The nanobody covered a mixed surface on its target, a putative 2'-deoxynucleoside 5'-phosphate N-hydrolase 1 from the Patescibacteria group. The site comprised exposed strands, the face of the C-terminal helix and neighboring loops rich in polar residues. All structures and binding outcomes described here came from computation, and none was measured.

Target sequence: MNKDIKIYFAGSIRGAEADRKNYLRIIKELKKRYIVLTEHVGNEKMLHKEKKLTDKEIESRDMRWLKEADFVVAEITSPSHGVGIELNESKHQKKPILCIHKNNDKKISAMISGCDDFFVASYTNIDDAISHVESFVKKNQ

Starting nanobody: QVQLQESGGGLVQPGGSLRLSCAASGSISDLGNVGWYRQPPGKQREWVATINRGGRTLYADSVKGRFAISRDNAKNTVYLQMNDLKPEDTAVYYCNAYRGGERSWGQGTQVTVSS

A model of the two together, with the target as the first chain:
Amino acid sequence: MNKDIKIYFAGSIRGAEADRKNYLRIIKELKKRYIVLTEHVGNEKMLHKEKKLTDKEIESRDMRWLKEADFVVAEITSPSHGVGIELNESKHQKKPILCIHKNNDKKISAMISGCDDFFVASYTNIDDAISHVESFVKKNQ
Amino acid sequence: QVQLQESGGGLVQPGGSLRLSCAASGSISDLGNVGWYRQPPGKQREWVATINRGGRTLYADSVKGRFAISRDNAKNTVYLQMNDLKPEDTAVYYCNAYRGGERSWGQGTQVTVSS
Repeated sequence: MNKDIKIYFAGSIRGAEADRKNYLRIIKELKKRYIVLTEHVGNEKMLHKEKKLTDKEIESRDMRWLKEADFVVAEITSPSHGVGIELNESKHQKKPILCIHKNNDKKISAMISGCDDFFVASYTNIDDAISHVESFVKKNQ
Repeated sequence: QVQLQESGGGLVQPGGSLRLSCAASGSISDLGNVGWYRQPPGKQREWVATINRGGRTLYADSVKGRFAISRDNAKNTVYLQMNDLKPEDTAVYYCNAYRGGERSWGQGTQVTVSS
């Protein structure tokens, strides 16, 4: 059942290395249960392959994946223009949206925390992040 | 900056109930998501439940069916109703919320489940 569920995972590709390591760990755990359309996020080898794509090809691929997705999960610890665009597009497509960030002292955008339909949560460790996603998927099936 | 005050913790026997309150300075309708978290003895803080601005709720698997999060705008308070409490629910419980993108935590309230 869960193996047919498609998640678009959004995260800052140009964020801190520690952020990318968290994305990779989260995606690894999610792939045990779901299809993660954006499995390349946080993976340096796959990001290297992305350098061979034009900007239009990247944009078109990501928009197709958003259209395909059943759920959108965004890691918003590090600000990203791309994540912002993906979140807004997902909102317009009426996708269920969960935003997660590390439990730290940094602000997040009021454009995210102020949106009625977004779930926003902090996580302390990877198990906590996965718990958010699991509950979110189950609630919105 | 929002200030949050948790209350309602205490000592309770297994199978018992408690209702935690998270009172906010200002209106809770001005806040983003409100979440309950807990820190068991010797462990990291973990997520328990979330209620978003639209009133939709999420629960960790360990508490689903036993805990209920709600908001009462008239009282500027978010509640966590905890039923069928177990020893493993023993923790300091914290709420958090966002205003202007800034996250605030309460001071915590101790819940102890022991026979």

Residues are numbered sequentially along each chain, without an antibody numbering scheme. In the starting model, the binder's CDR2 lay over target Phe119 and the helix, framework residues met target Ser122, Thr124 and the helix, and CDR3 reached toward target His101 and the loop after it. Each variant was built on, and compared with, the best design up to that point, called the template. Mutations always refer to the binder.

The first variant, Y98V/G100N, altered CDR3. Tyr98 had hydrogen-bonded to target His101 and packed against His101, Ile108, Ser113 and Val120, while Gly100 only grazed target Lys107, Ile108 and Ala110. The pair was predicted to be advantageous and became the template. Val98 only brushed the target, and Asn100 made no lasting contact. Elsewhere, binder Asn33 lost its backbone hydrogen bonds to the target, but Thr50, Thr57 and Trp105 gained contacts with target Phe119, Lys139 and Thr124, respectively. The benefit may therefore have come from a resettling of the whole nanobody.

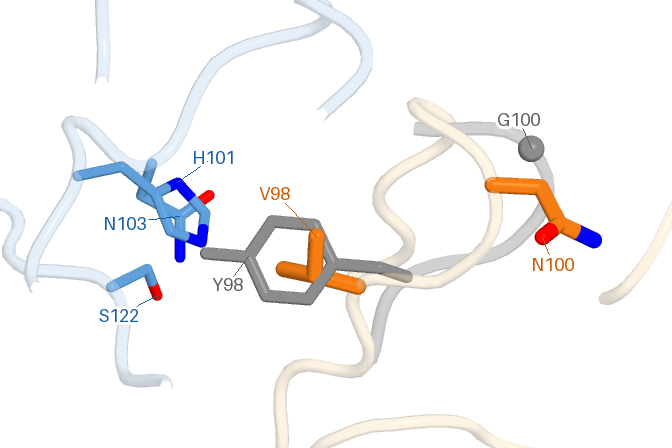
Y98V/G100N near target His101, Asn103 and Ser122, with the old binder laid onto the new pose, old side chains in gray, new ones in orange and target residues in blue. Each close-up shows one of several predicted models, with close polar atoms joined by dashes; only those that persist from model to model count as bonds in the text.

L58V/G101K changed one residue each in CDR2 and CDR3. Leu58 had packed between target Phe119 on the strand and Ser135, Phe136 and Lys139 on the helix, whereas Gly101 lay lightly against target Lys106 and Lys107. The prediction was severely damaging, and no reliable binding pose emerged. Valine may have been too short to fill leucine's place, and the new lysine may have been repelled by the target's lysines.

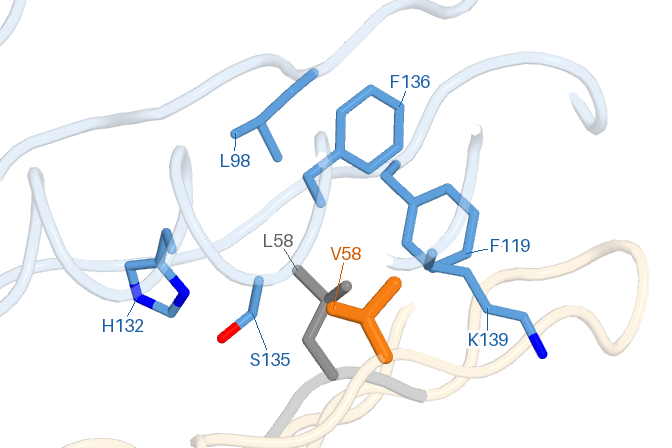
L58V with target Phe119, Ser135, Phe136 and Lys139.

In T57V/L58F, the same leucine was enlarged, and Thr57, which hydrogen-bonded to target Lys139 through both backbone and side chain, lost its hydroxyl. This combination was predicted to be highly damaging, leaving the binder without a trustworthy placement. Valine cannot supply the side-chain hydrogen bond, and a rigid phenyl ring may have fitted poorly between strand and helix.

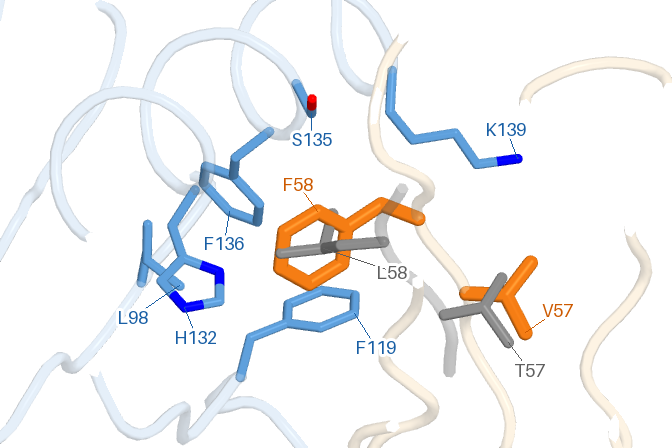
T57V/L58F beside target Phe119, Phe136 and Lys139.

N52V/L58T replaced two CDR2 residues that both rested on target Phe119. The variant was predicted to be strongly damaging, and its orientation on the target was uncertain. Threonine is shorter and more polar than leucine, so it probably covered the aromatic patch less well, although Val52 may also have contributed.

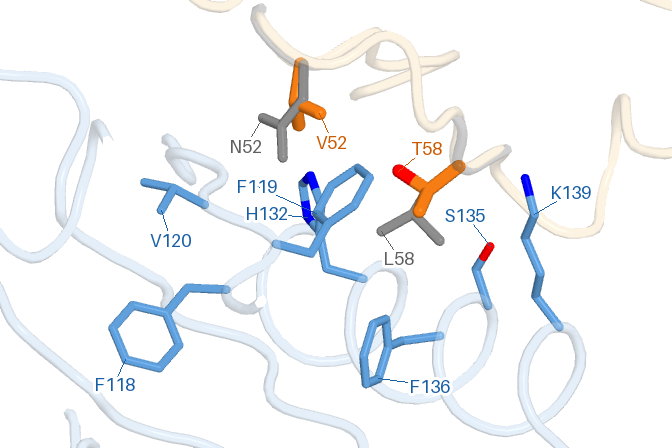
N52V/L58T laid onto the earlier pose, near target Phe119, Val120 and Phe136.

V98I/G101P involved two lightly engaged residues, Val98 near target His101 and Ser122, and Gly101 near target Lys106 and Lys107. These mutations were predicted to be tolerated, with no clear gain, and the template was kept. Ile98 packed against target Ile108, Val120 and Ala121, Pro101 met Lys107, and binder Asn33 and Arg53 picked up contacts. Extra packing here evidently did not guarantee a better prediction.

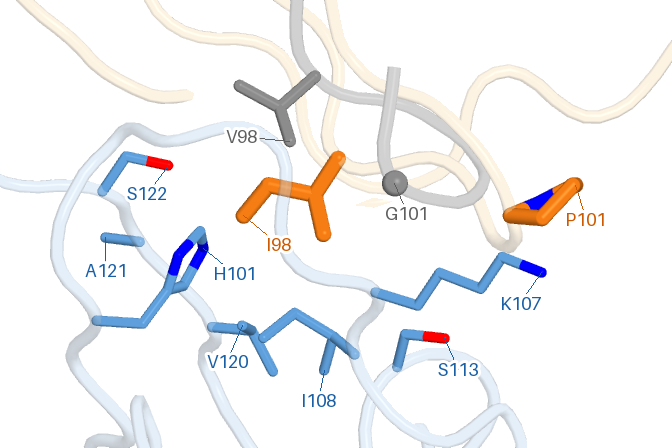
V98I/G101P among target Lys107, Ile108, Val120 and Ala121.

N52A/L58V shortened both Asn52, which lay on target Phe119, and Leu58, which bridged that ring and the helix. A heavily damaging effect was predicted, with no dependable model of the complex. Trimming both side chains plausibly left Phe119 poorly covered.

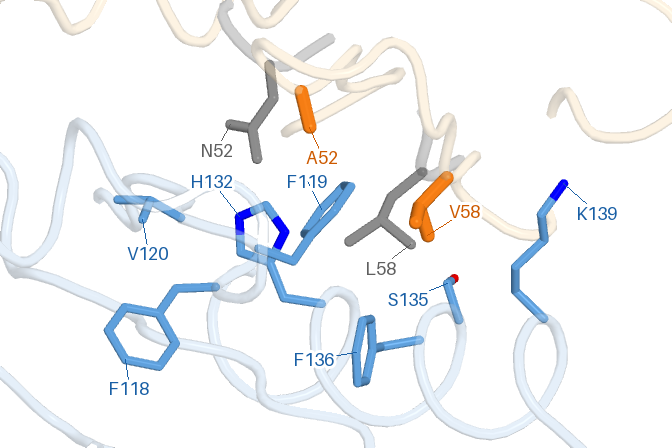
N52A/L58V around target Phe119, Ser135 and Phe136.

R53L/L58V paired the valine substitution at that bridging position with a change to Arg53, which only skimmed target Ser113. It too was predicted to be severely damaging. This time the contacts could be examined. Leu53 packed against target Gly114 and Asp116, and binder Arg56 gained a hydrogen bond to the backbone of target Asp117. Val58 still touched target Phe119, Ser135 and Phe136 but no longer reached Lys139, and binder Thr57 lost its backbone hydrogen bond to that lysine. This suggested that leucine's length helped hold CDR2 against the helix, though placing a hydrophobic Leu53 beside an aspartate may also have been costly.

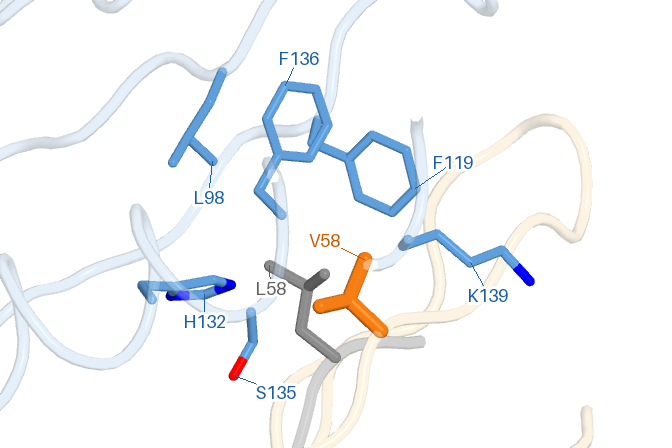
The L58V mutation facing target Phe119, Ser135, Phe136 and Lys139.

R53D/R56K exchanged both CDR2 arginines. Arg53 had little contact beyond target Ser113, while Arg56 packed on target Phe119 and hydrogen-bonded to the backbone of Asp116. The double change was predicted to be very damaging and yielded no credible pose. Asp53 may have been repelled by the loop bearing target Asp116 and Asp117, and lysine lacks the flat guanidinium group that lets arginine lie on a ring while donating hydrogen bonds.

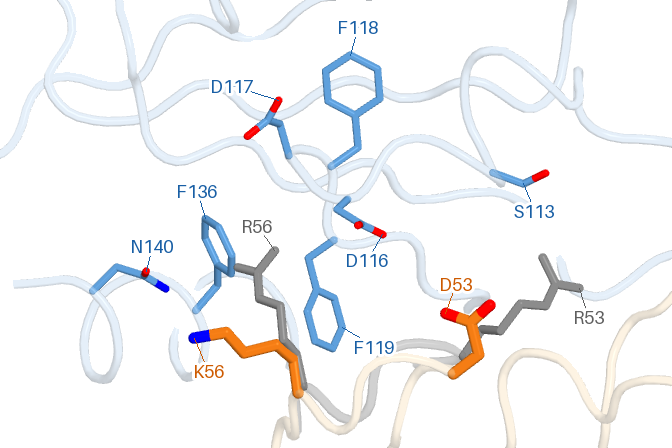
R53D/R56K laid onto the earlier pose, near target Ser113, Asp116, Asp117 and Phe119.

In V98F/R103N, the outgoing Val98 had been in slight contact with target His101 and Ser122, and the outgoing Arg103 with target Asn103, Asn104 and Asp105. This variant was predicted to be advantageous, and it replaced the template. Phe98 packed against target His101, Ile108, Ser113 and Val120, much as the original tyrosine had. The binder's new Asn103 packed against the target's Asn103 and hydrogen-bonded to target Ser122. A short amide may have suited this polar spot better than a long, mobile arginine, but the two mutations' contributions could not be separated.

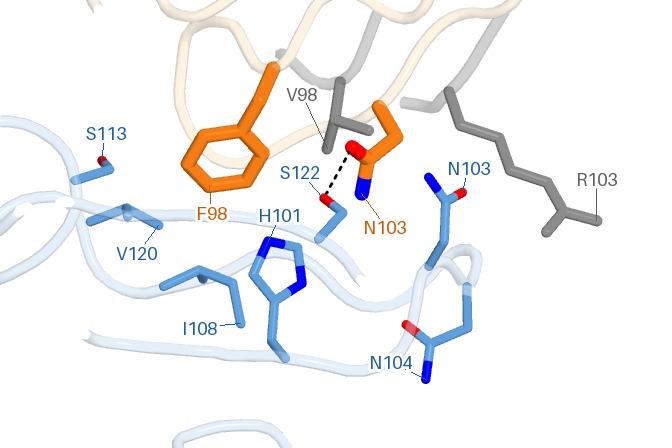
V98F/R103N with target His101, Asn103, Ile108, Val120 and Ser122.

F98L/N100Q removed the ring that lay on target His101, Ile108, Ser113 and Val120, and lengthened Asn100, which merely grazed target Lys107. The predictions showed the pair to be tolerated, without improvement, so it was not retained. Leu98 kept only the packing on His101 and Val120, and Gln100 remained peripheral. An aromatic ring thus appeared dispensable at position 98.

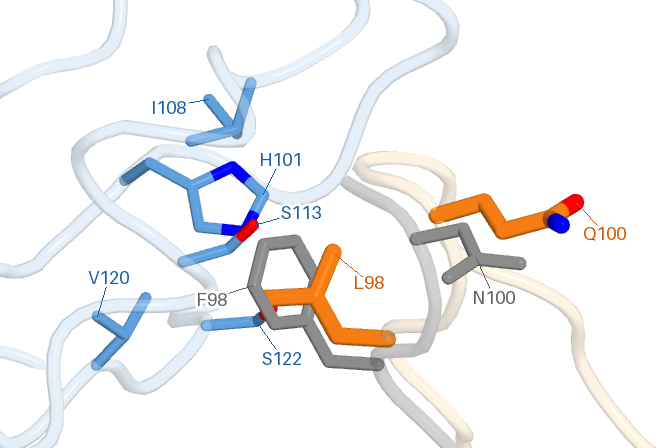
F98L/N100Q near target His101, Ile108 and Val120.

R56H/G101Q acted on Arg56, which rested on target Phe119, and Gly101, which now formed a backbone-to-backbone hydrogen bond with target Ile108. The result was predicted to be damaging. His56 still packed on Phe119, while Gln101 touched target Lys107 and bonded to the Ile108 backbone through its side chain. Trading a main-chain bond for one made by a flexible side chain may have been unfavorable, as may the shorter reach of histidine.

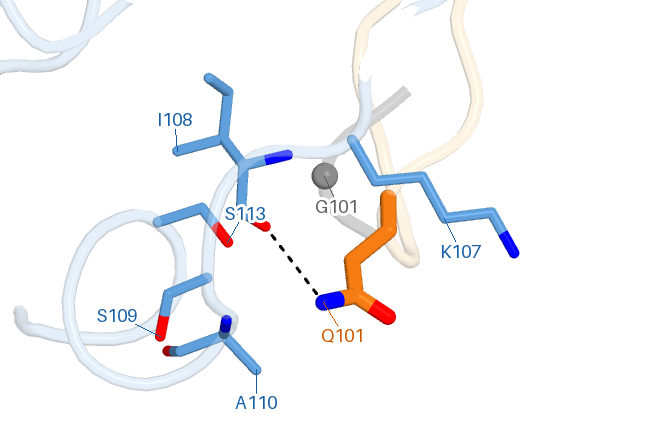
G101Q beside target Lys107, Ile108 and Ser109.

Y59V/N96Y changed Tyr59, whose backbone hydrogen-bonded to target Ser135, and Asn96, which sat loosely by target Asn103 and Ser122. The variant was predicted to be tolerated, and the template stayed the same. Val59 preserved the bond, as expected for a main-chain interaction. Tyr96 packed against target Asn103 and Ser122, and binder Arg56 regained its bond to the target Asp116 backbone, but binder Trp105 lost a hydrogen bond to target Asn103. The gains and the loss may have canceled.

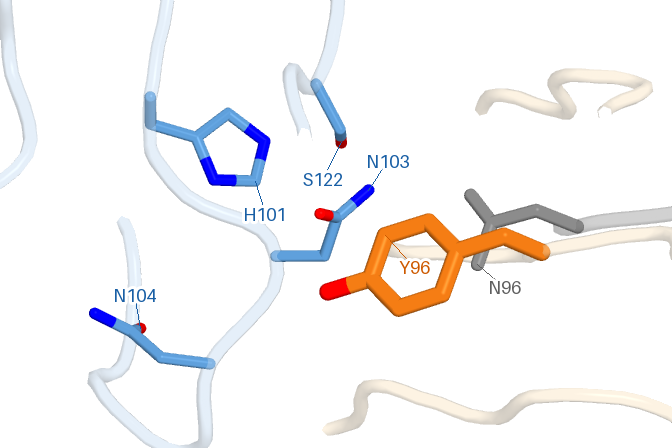
N96Y next to target Asn103, Asn104 and Ser122.

F98R/R99G in effect moved an arginine one place along CDR3. Phe98 had packed against target His101, Ile108, Ser113 and Val120, and Arg99 had no persistent partner. The exchange was predicted to be advantageous and was carried forward as the template. Arg98 stayed on His101 and hydrogen-bonded to the backbones of target Asn104 and Lys106, while Gly99 made no lasting contact. Binder Arg56 also bonded to the target Asp116 backbone, Leu58 extended its packing to target His132, and binder Asn103 packed on target Asn104. Arginine probably suited the site because its long stem can pack while its tip donates hydrogen bonds to loop carbonyls. Glycine may have helped by letting CDR3 bend.

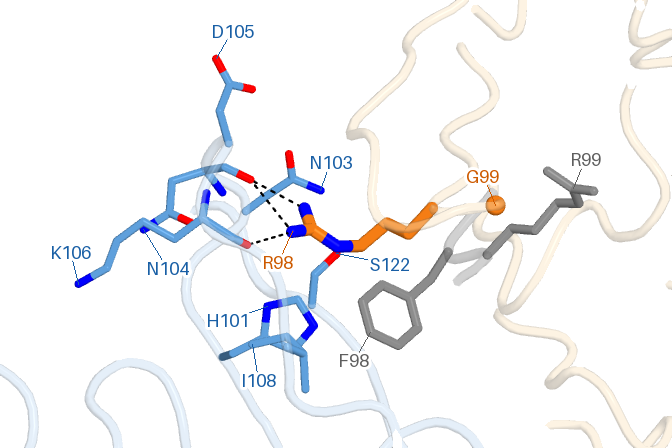
F98R/R99G with target His101, Asn104 and Lys106.

L58F/N103Y introduced two aromatic rings. Leu58 now touched target Phe119, His132, Ser135, Phe136 and Lys139, and binder Asn103 hydrogen-bonded to target Asn103 and the Asn104 backbone. The pair was predicted to be profoundly damaging, and the binder found no well-defined position. Either ring could have crowded a site fitted to a smaller side chain, and tyrosine would also have displaced the amide's hydrogen bonds.

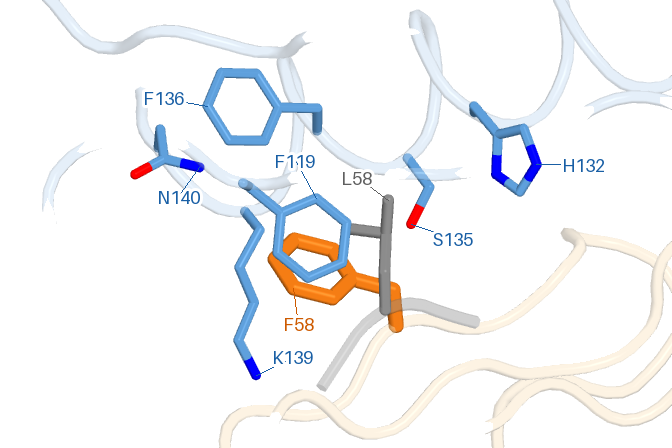
L58F against target Phe119, His132, Phe136 and Lys139.

N33G/L58N removed the CDR1 side chain that hydrogen-bonded to the backbone of target Val120, and put an amide in place of the leucine between strand and helix. Here the prediction was severely damaging, with no convincing pose. Asparagine resembles leucine in shape, but its polar end was probably ill suited to the two target phenylalanines. The loss of the Asn33 bond may have added to the cost.

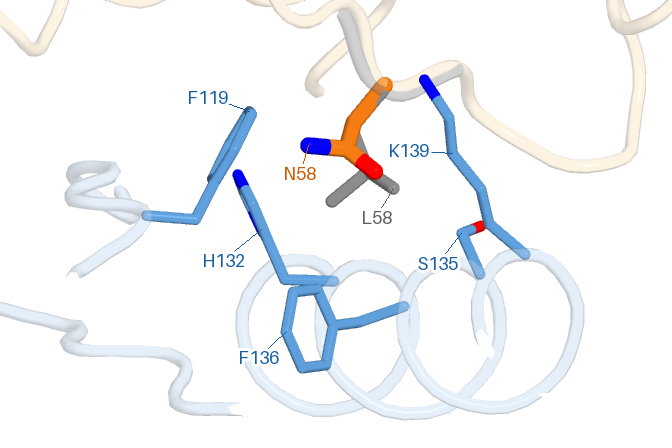
L58N laid onto the earlier pose, near target Phe119, His132 and Phe136.

T50V/Y59M altered Thr50, which packed on target Phe119, and Tyr59, with its backbone bond to target Ser135. The combination was predicted to be damaging. Both contacts survived, but binder Trp47 lost its hydrogen bond to target His132, and Leu58 no longer packed on that histidine. A small shift against the helix may have been responsible, although the contacts did not reveal which mutation caused it.

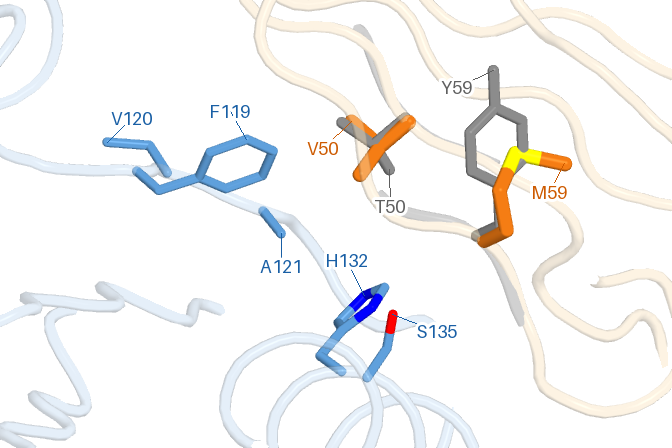
T50V/Y59M near target Phe119, His132 and Ser135.

N52F/L58A enlarged Asn52, on target Phe119, and cut back Leu58, which spanned that ring and the helix. This redistribution of bulk was predicted to be highly damaging and gave no reliable complex. Alanine probably left a gap that a phenylalanine at position 52 could not fill.

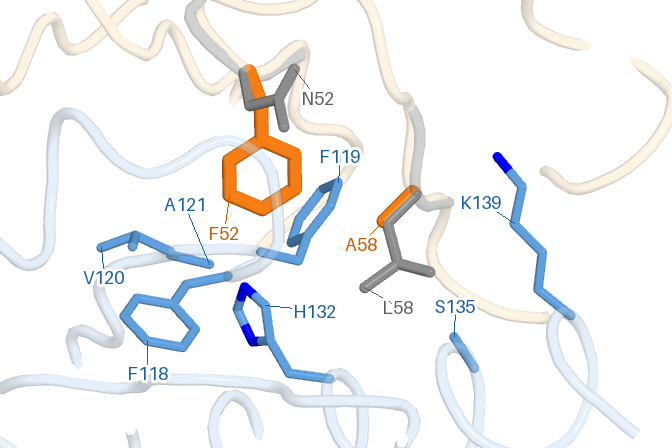
N52F/L58A laid onto the earlier pose, around target Phe119, His132 and Ser135.

The best design overall was the template obtained with F98R/R99G, which differed from the start by Y98R/R99G/G100N/R103N. It was predicted to be far better than the starting nanobody, and its interface was modelled with confidence.

Final nanobody: QVQLQESGGGLVQPGGSLRLSCAASGSISDLGNVGWYRQPPGKQREWVATINRGGRTLYADSVKGRFAISRDNAKNTVYLQMNDLKPEDTAVYYCNARGNGENSWGQGTQVTVSS

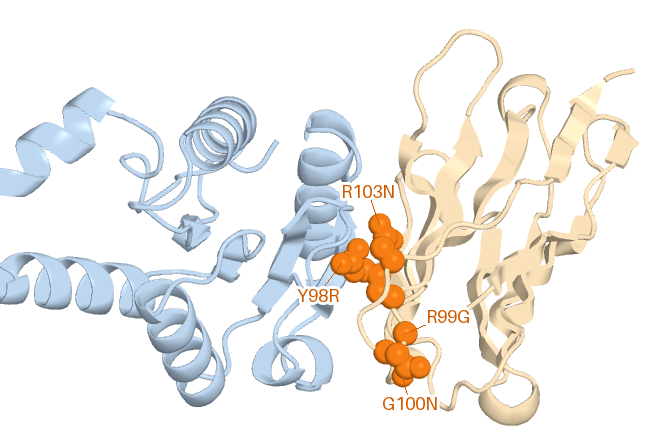
The final complex, with the target in pale blue, the binder in pale orange and the side chains that differ from the start as orange spheres.

Taken together, the predictions favored a binder that kept CDR2 intact over target Phe119 and the helix. Leucine at position 58 appeared central, as a medium-sized hydrophobic side chain long enough to reach target Lys139. Every variant with a smaller, polar or aromatic residue there was predicted to be severely damaging, although each carried a second mutation. Around it, the favored design retained Thr50, Asn52 and Arg56 on target Phe119, Thr57 bonded to Lys139, and Arg53 rather than an acidic or hydrophobic residue near the Asp116 loop. Binder Asn33 and Tyr37 hydrogen-bonded to the target strand, while Trp47 and Asp61 met the helix, the latter through a salt bridge to target Lys138.

The predicted gains all came from CDR3. Position 98 accepted varied side chains, and added hydrophobic packing did not reliably help. The preferred combination had arginine there, bonding to the target loop's backbone, with glycine at 99 and 101 and a small amide at 103 facing target Asn103 and Asn104. The predictions thus favored polar contacts on this loop, and argued against disturbing the packing around target Phe119 and His132.